Client: The target is a lipocalin-like protein, and the site is a patch of strands and adjoining loops.

Target sequence: MRKIMYALVLFALATPLLASDDSFAGTWKLNAEKTKYTTGTPSKDVTIVIEEQGDNVQVTATGTYVDGSPLSVKYTIPAKGGMGTVETGDFDGISSKMVGKHTRELRYMKDGKEIRTRRMVLSEDGKTMQSTVKGTNATGTKVSGTDFFDKQ

Starting minibinder: SVNYEGFSEEELIETILRLIEEYIRKNGKNEEQIRRLLMRQLPKAAKDAEALRSFIRFLERLIEDVEERNAQ

Modelled complex:
């Protein structure tokens, strides 16, 4: 019994981690010094976790909106693009398009209206991500600019 | 592109329903799930003609994107 229990524990610890096929997968932290908006003000202290889940990608973001309220966003998109689902956020619809391995485009909807778009671009080394936003933020303010993220 | 400013609310809704089915046919996967996701947006958009037209533009872009994907 003791040897069987020890072997089960070792087997669970030796289980290989699934490799991610999504180039955006990882934990990303906002680089406030590089982030630049031409209209409006960027959110603060943003962390984005991007995880592959089979044919889908789950995105979880936390941070602080411009008004100081907590930012909490969670959605799932198809890995190869199309309509996604929204669990948490200031929007109730989202779709994605993979333009290339290093470029993803997102379109956000609320109450039937497109309210925001993002174009996300990875650096060649995969260690940084730019996210160019246009539209209306969660506090109703018009925004246009580029958020920069560093992979953790 | 089509000028939807002259469409009645009924004509806008009929257009949305047609475009949803076109997208689903061209997308080829998860038909029931995608129909539910898109159909949930319709009563929300129906409160405002501008929202109905925006939803049409969103669907047209979805169709363009899937056509581009399928051509690759």

How do they meet?

Consultant: Mainly through the binder's second and third helices, which cover the target's Met83 and Met109 and pair charges with its Asp92, Lys97, Arg107 and Lys113. Every structure and outcome here is a computed prediction rather than a laboratory measurement. Each mutant is built on and compared with the best design so far, the template.

Client: True or false: the K44H mutant binds less tightly than the template.

Consultant: True, it is predicted to bind less tightly. In helix 2, the binder's Lys44 forms a salt bridge with target Asp92. Histidine still rests against target Asp111 but is shorter and mostly neutral. Losing the bridge probably outweighs the contacts gained elsewhere.

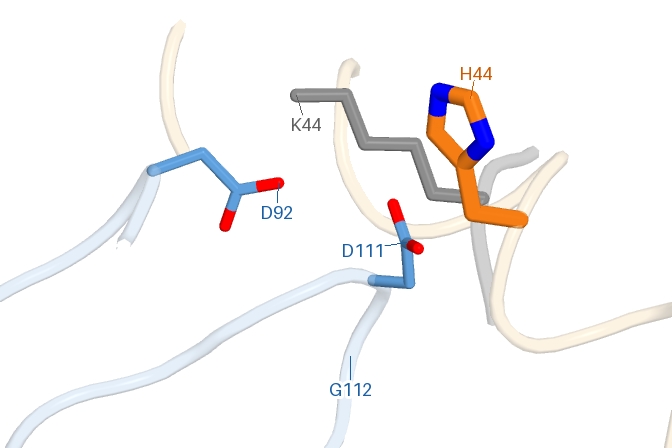
K44H beside target Asp92, Asp111 and Gly112, with the old side chain gray, the new one orange and target residues blue. Each close-up shows one of several predicted models, with close polar atoms joined by dashes; the discussion ignores those that don't recur across predictions.

Client: I'm curious whether A45Y leaves the target bound more firmly.

Consultant: No, far less firmly in the prediction. The binder's Ala45 only grazes the target's Asp111–Gly112 loop. With tyrosine, no reliable binding arrangement emerges, perhaps because the ring has no room.

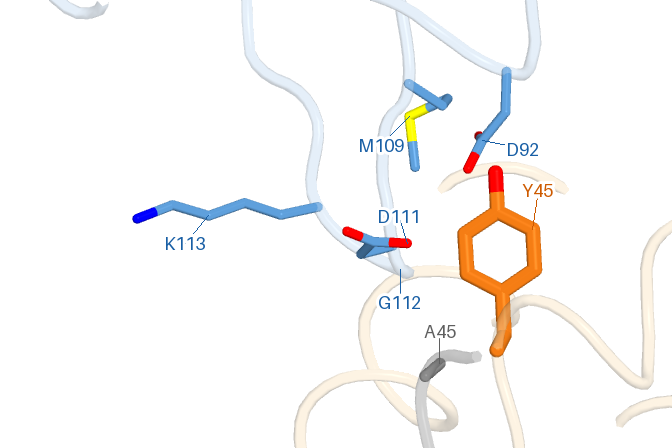
A45Y near target Asp92, Asp111 and Gly112.

Client: What do L38Y and R69E do to affinity?

Consultant: They sharply lower predicted affinity. The binder's Leu38 lies against target Met83, while its Arg69 skims target Lys80 and Gly81. The mutant's placement is uncertain, and either added bulk or reversed charge could be responsible.

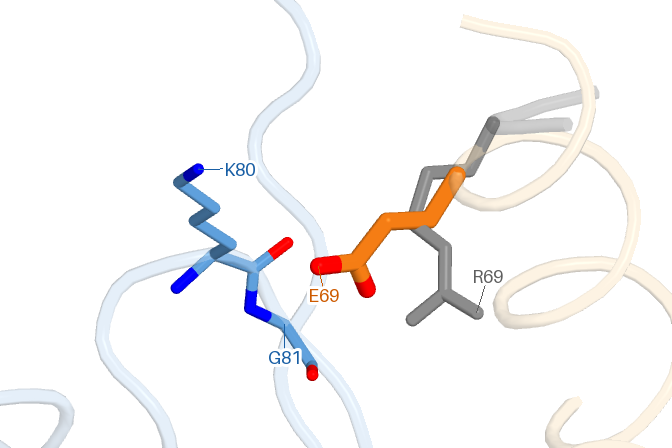
R69E near target Lys80 and Gly81.

Client: How does the mutant with L37T and L62Q fare?

Consultant: Far worse, as modelled. In the template, Leu37 touches target Thr85 and Leu62 covers target Met83. The mutant has no dependable fit. Polar glutamine may suit that greasy methionine poorly, but neither edit is tested alone.

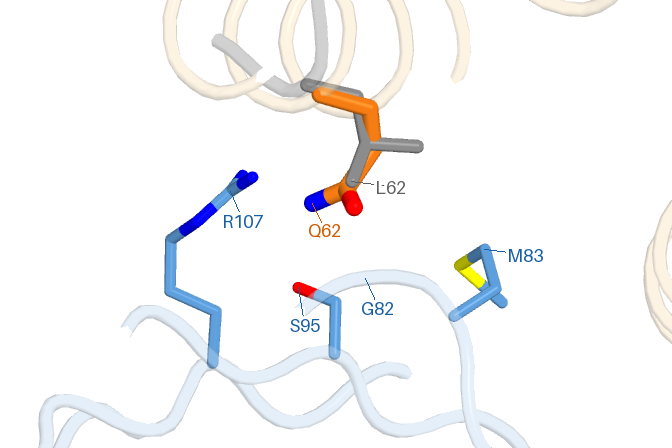
L62Q overlaid on the template's pose, near target Gly82 and Met83.

Client: Is the R18P mutant a stronger binder?

Consultant: No, it is predicted to be much weaker. Arg18, in binder helix 1, has no lasting target contact, so contacts don't explain this. Proline lacks a backbone amide hydrogen and may break the helix.

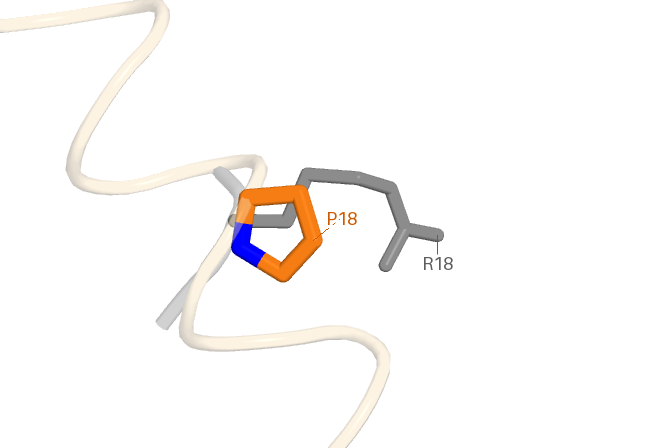
R18P overlaid on the template's pose, with no target residue close enough to draw.

Client: True or false: Y23I with R61E weakens binding.

Consultant: True, predicted binding becomes far weaker. The binder's Tyr23 brushes target Gly82 and Met83, and its Arg61 leans on target Arg107 despite their like charges. Glutamate might seem a natural partner there, yet the mutant cannot be placed reliably. Losing the tyrosine could mask any benefit.

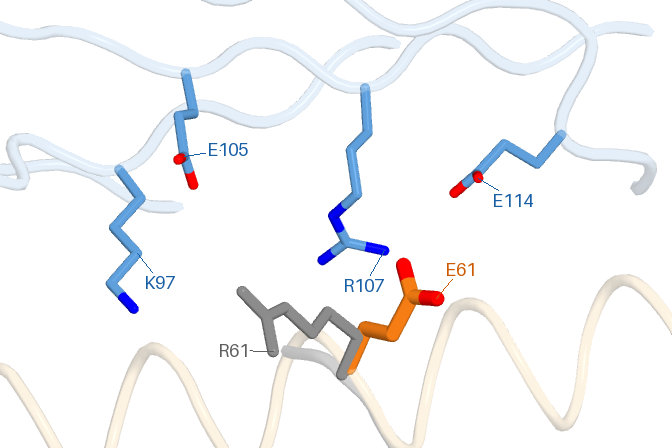
R61E overlaid on the template's pose, near target Lys97, Glu105, Arg107 and Glu114.

Client: Does L37N leave the target held more firmly?

Consultant: Yes, far more firmly by prediction, and this mutant becomes the template. Where leucine simply touches target Thr85, the binder's Asn37 hydrogen-bonds to it and to the backbone of target Gly84. A small amide apparently suits this polar edge. The binder's Leu62 also gains contact with target Gly82, and its Arg69 bonds to the backbone of target Gly81.

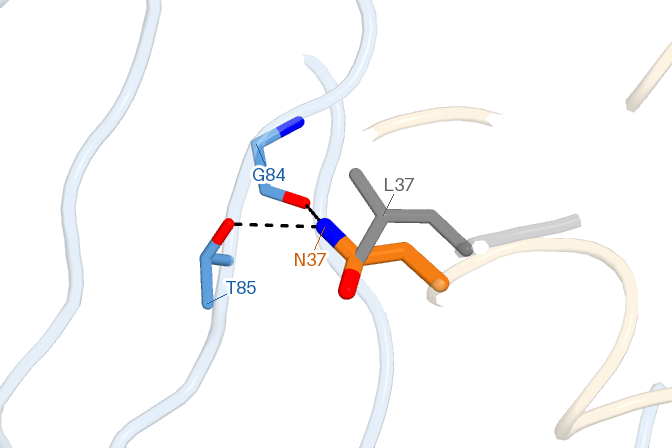
L37N beside target Gly84 and Thr85.

Client: What do A51S and R69N do to affinity?

Consultant: They lower computed affinity greatly. The binder's Ala51 sits against target Lys113, a contact serine gives up. Its Asn69 bonds to the backbone of target Lys80, replacing arginine's packing there and its bond to Gly81. Either change in helix 3 may matter.

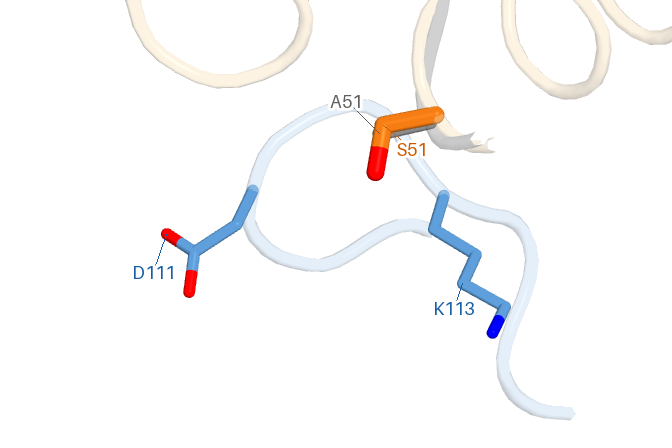
A51S near target Asp111 and Lys113.

Client: Briefly, how does D48Q with S54N fare?

Consultant: It is predicted to fare much worse. The binder's loop residue Asp48 forms a salt bridge with target Lys113, while its Ser54 touches that lysine and bonds to the backbone of target Glu114. Both interactions could suffer, though the mutant's geometry is too uncertain to tell.

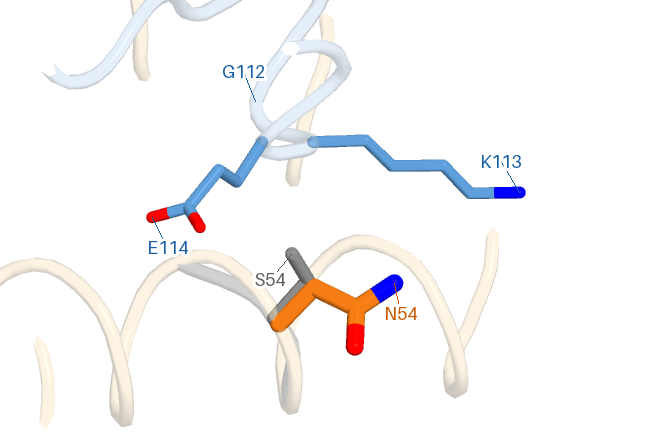
S54N overlaid on the template's pose, near target Gly112, Lys113 and Glu114.

Client: Is the mutant with Y23A and K44I stronger?

Consultant: No, its expected binding is far weaker. In this template, Tyr23 lies against target Met83 and bonds to its backbone, and Lys44 pairs with target Asp92. Neither new side chain can make those polar interactions, which may explain why no convincing complex appears.

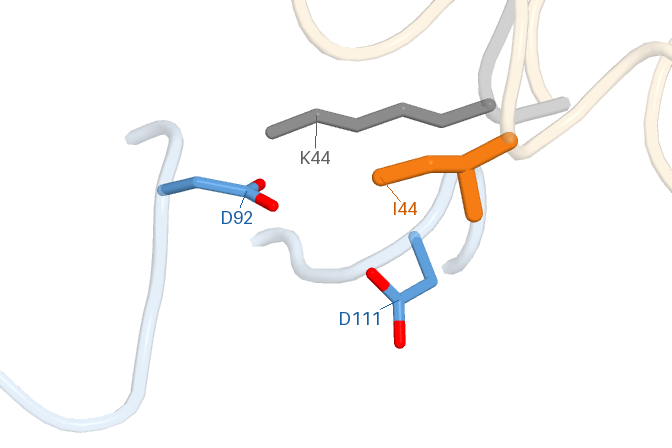
K44I beside target Asp92 and Asp111.

Client: True or false: F55Y makes a weaker binder.

Consultant: True, much weaker in the prediction. The binder's Phe55 presses on target Met109, and its backbone bonds to that of target Gly112. One added hydroxyl leaves the docking uncertain, suggesting a snug spot with no room or partner for it.

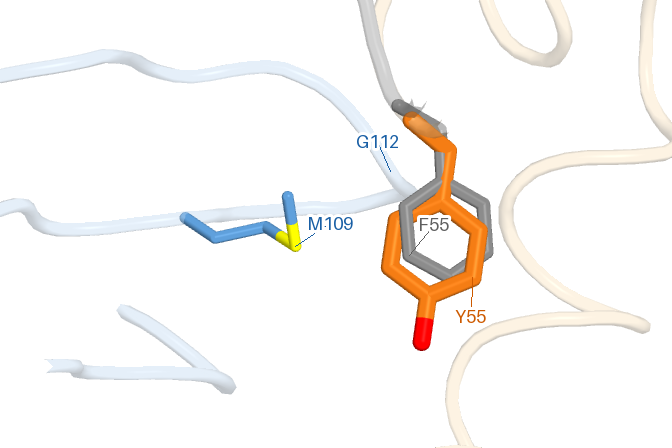
F55Y beside target Met109 and Gly112.

Client: True or false: the S54Q mutant binds less tightly.

Consultant: True, far less tightly as modelled. Glutamine keeps the contact with target Lys113 but loses serine's bond to the Glu114 backbone, probably because it is too long. The binder's Leu62 also slips off target Gly82.

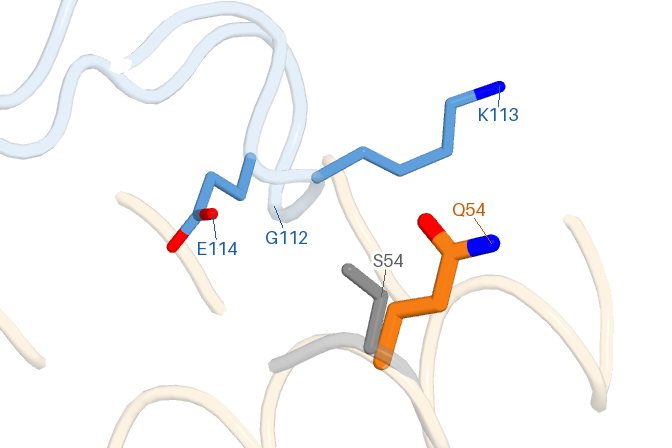
S54Q near target Gly112, Lys113 and Glu114.

Client: I wonder whether D48S with R61Q holds the target more firmly.

Consultant: No, about as firmly by prediction, so the template stays. The binder's Asp48 bridge to target Lys113 goes, but its Glu50 takes over. Gln61 still touches target Arg107, without the like charge, while contacts with target Ser95 and Gly82 drop away. Gains and losses may cancel.

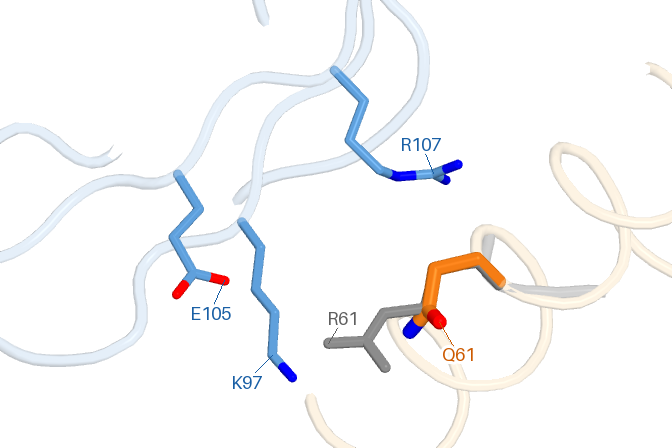
R61Q near target Lys97, Glu105 and Arg107.

Client: What do E50W and F58H do to affinity?

Consultant: Predicted affinity falls steeply. The binder's Glu50 hardly reaches target Lys113, but its Phe58 spans target Met83, Ser95, Arg107 and Met109. The mutant has no trustworthy placement. A smaller, more polar ring at that central spot is the likelier cause, though tryptophan may contribute.

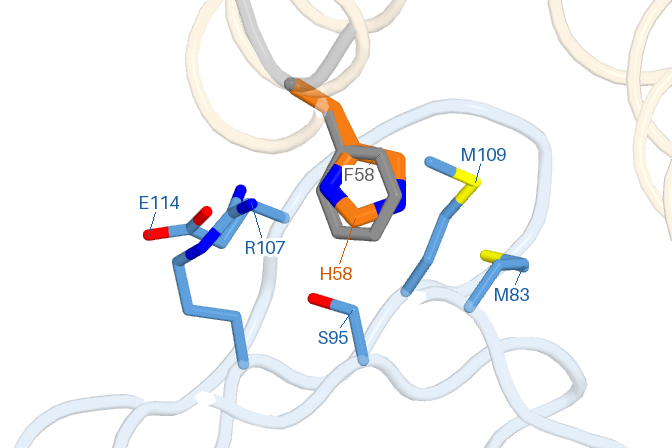
F58H overlaid on the template's pose, among target Met83, Ser95, Arg107 and Met109.

Client: How does A45G with A51L compare with the template?

Consultant: It fares far worse in the prediction. Both binder alanines sit by the target's Asp111–Lys113 stretch, and the mutant's fit is unresolved. Glycine may loosen helix 2, or branched leucine may sit awkwardly.

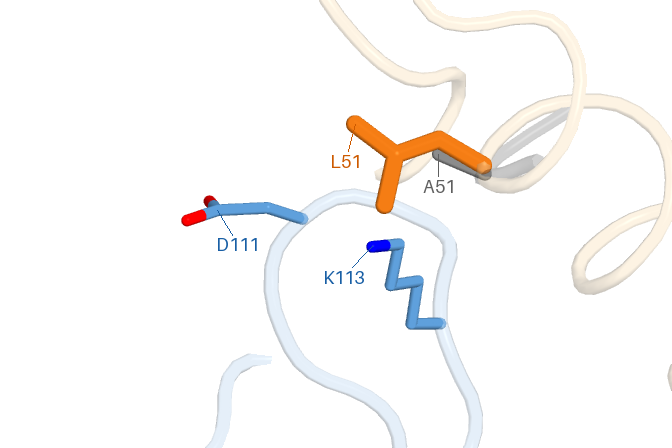
A51L overlaid on the template's pose, near target Asp111 and Lys113.

Client: Do R40K and A51Q make a stronger binder?

Consultant: No, a much weaker one, as computed. Binder position 40 makes no steady contact with either side chain. Gln51 loses alanine's packing against target Lys113, and the binder's Ser54 bond and some Phe58 and Leu62 contacts vanish. That points toward A51Q without isolating it.

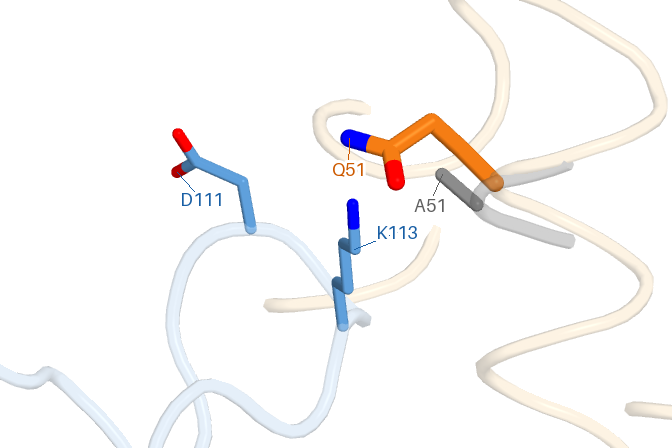
A51Q near target Asp111 and Lys113.

Client: True or false: A51R with V66A weakens binding.

Consultant: False, predicted binding becomes stronger, and both edits enter the template. The binder's Arg51 only skims target Lys110 through Lys113, and position 66 has no steady contact before or after. Its Glu50 gains a salt bridge with target Lys113, while its Arg69 loses the bond to target Gly81. The new bridge may help, but neither edit can be credited alone.

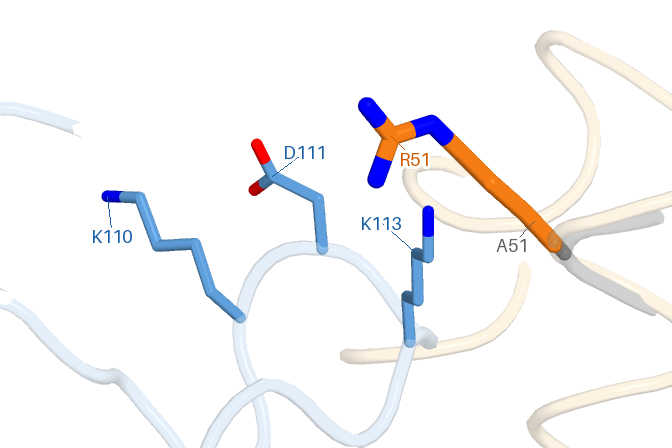
A51R near target Lys110, Asp111 and Lys113.

Client: True or false: the mutant with Q41H and S54T binds less tightly.

Consultant: True, far less tightly by prediction. The binder's Gln41 bonds to the side chain of target Asp92 and the backbones of Asp92 and Gly112, and touches Met109. No clear complex emerges for the mutant. Histidine may fail to reproduce that network, and threonine's methyl may hinder the bond to target Glu114.

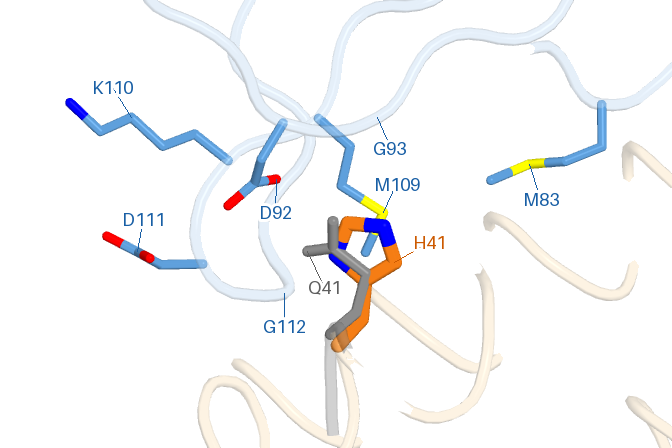
Q41H among target Asp92, Met109 and Gly112.

Client: Which design comes out best?

Consultant: The one carrying L37N, A51R and V66A. It ranks far above the start, and its interface is predicted with confidence.

Final sequence: SVNYEGFSEEELIETILRLIEEYIRKNGKNEEQIRRNLMRQLPKAAKDAERLRSFIRFLERLIEDAEERNAQ

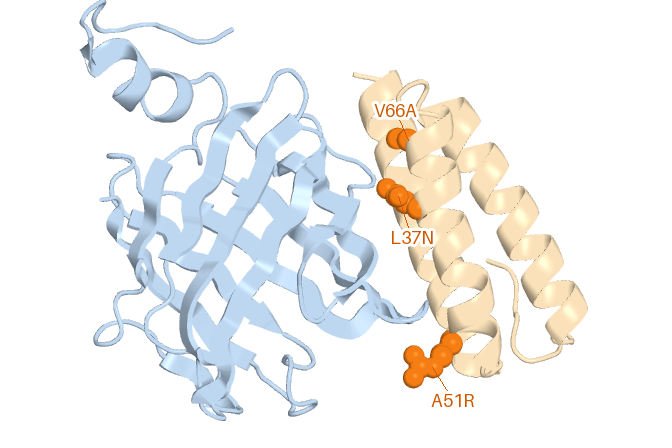
The final complex, with the target pale blue, the binder pale orange and side chains that differ from the start as orange spheres.

Client: What does this target want from a binder?

Consultant: The predictions favor a hydrophobic centre, with the binder's Leu38, Phe55, Phe58 and Leu62 covering target Met83 and Met109. Around it they favor hydrogen-bonding side chains of suitable length: Asn37 for target Thr85, Gln41 for target Asp92 and Gly112, Ser54 for the target's Glu114 backbone and Tyr23 for its Met83 backbone. Complementary charges complete the rim, with Lys44 facing target Asp92, an acid such as Glu50 facing target Lys113, and Asp65 and Glu68 facing target Lys97.

Single edits argue against histidine at binder position 44, a bulky ring at 45, a long side chain at 54, a ring hydroxyl at 55 and proline at 18. Position 51 is less clear: arginine is accommodated, while serine, leucine and glutamine appear only in poorer mutants, always alongside a second edit.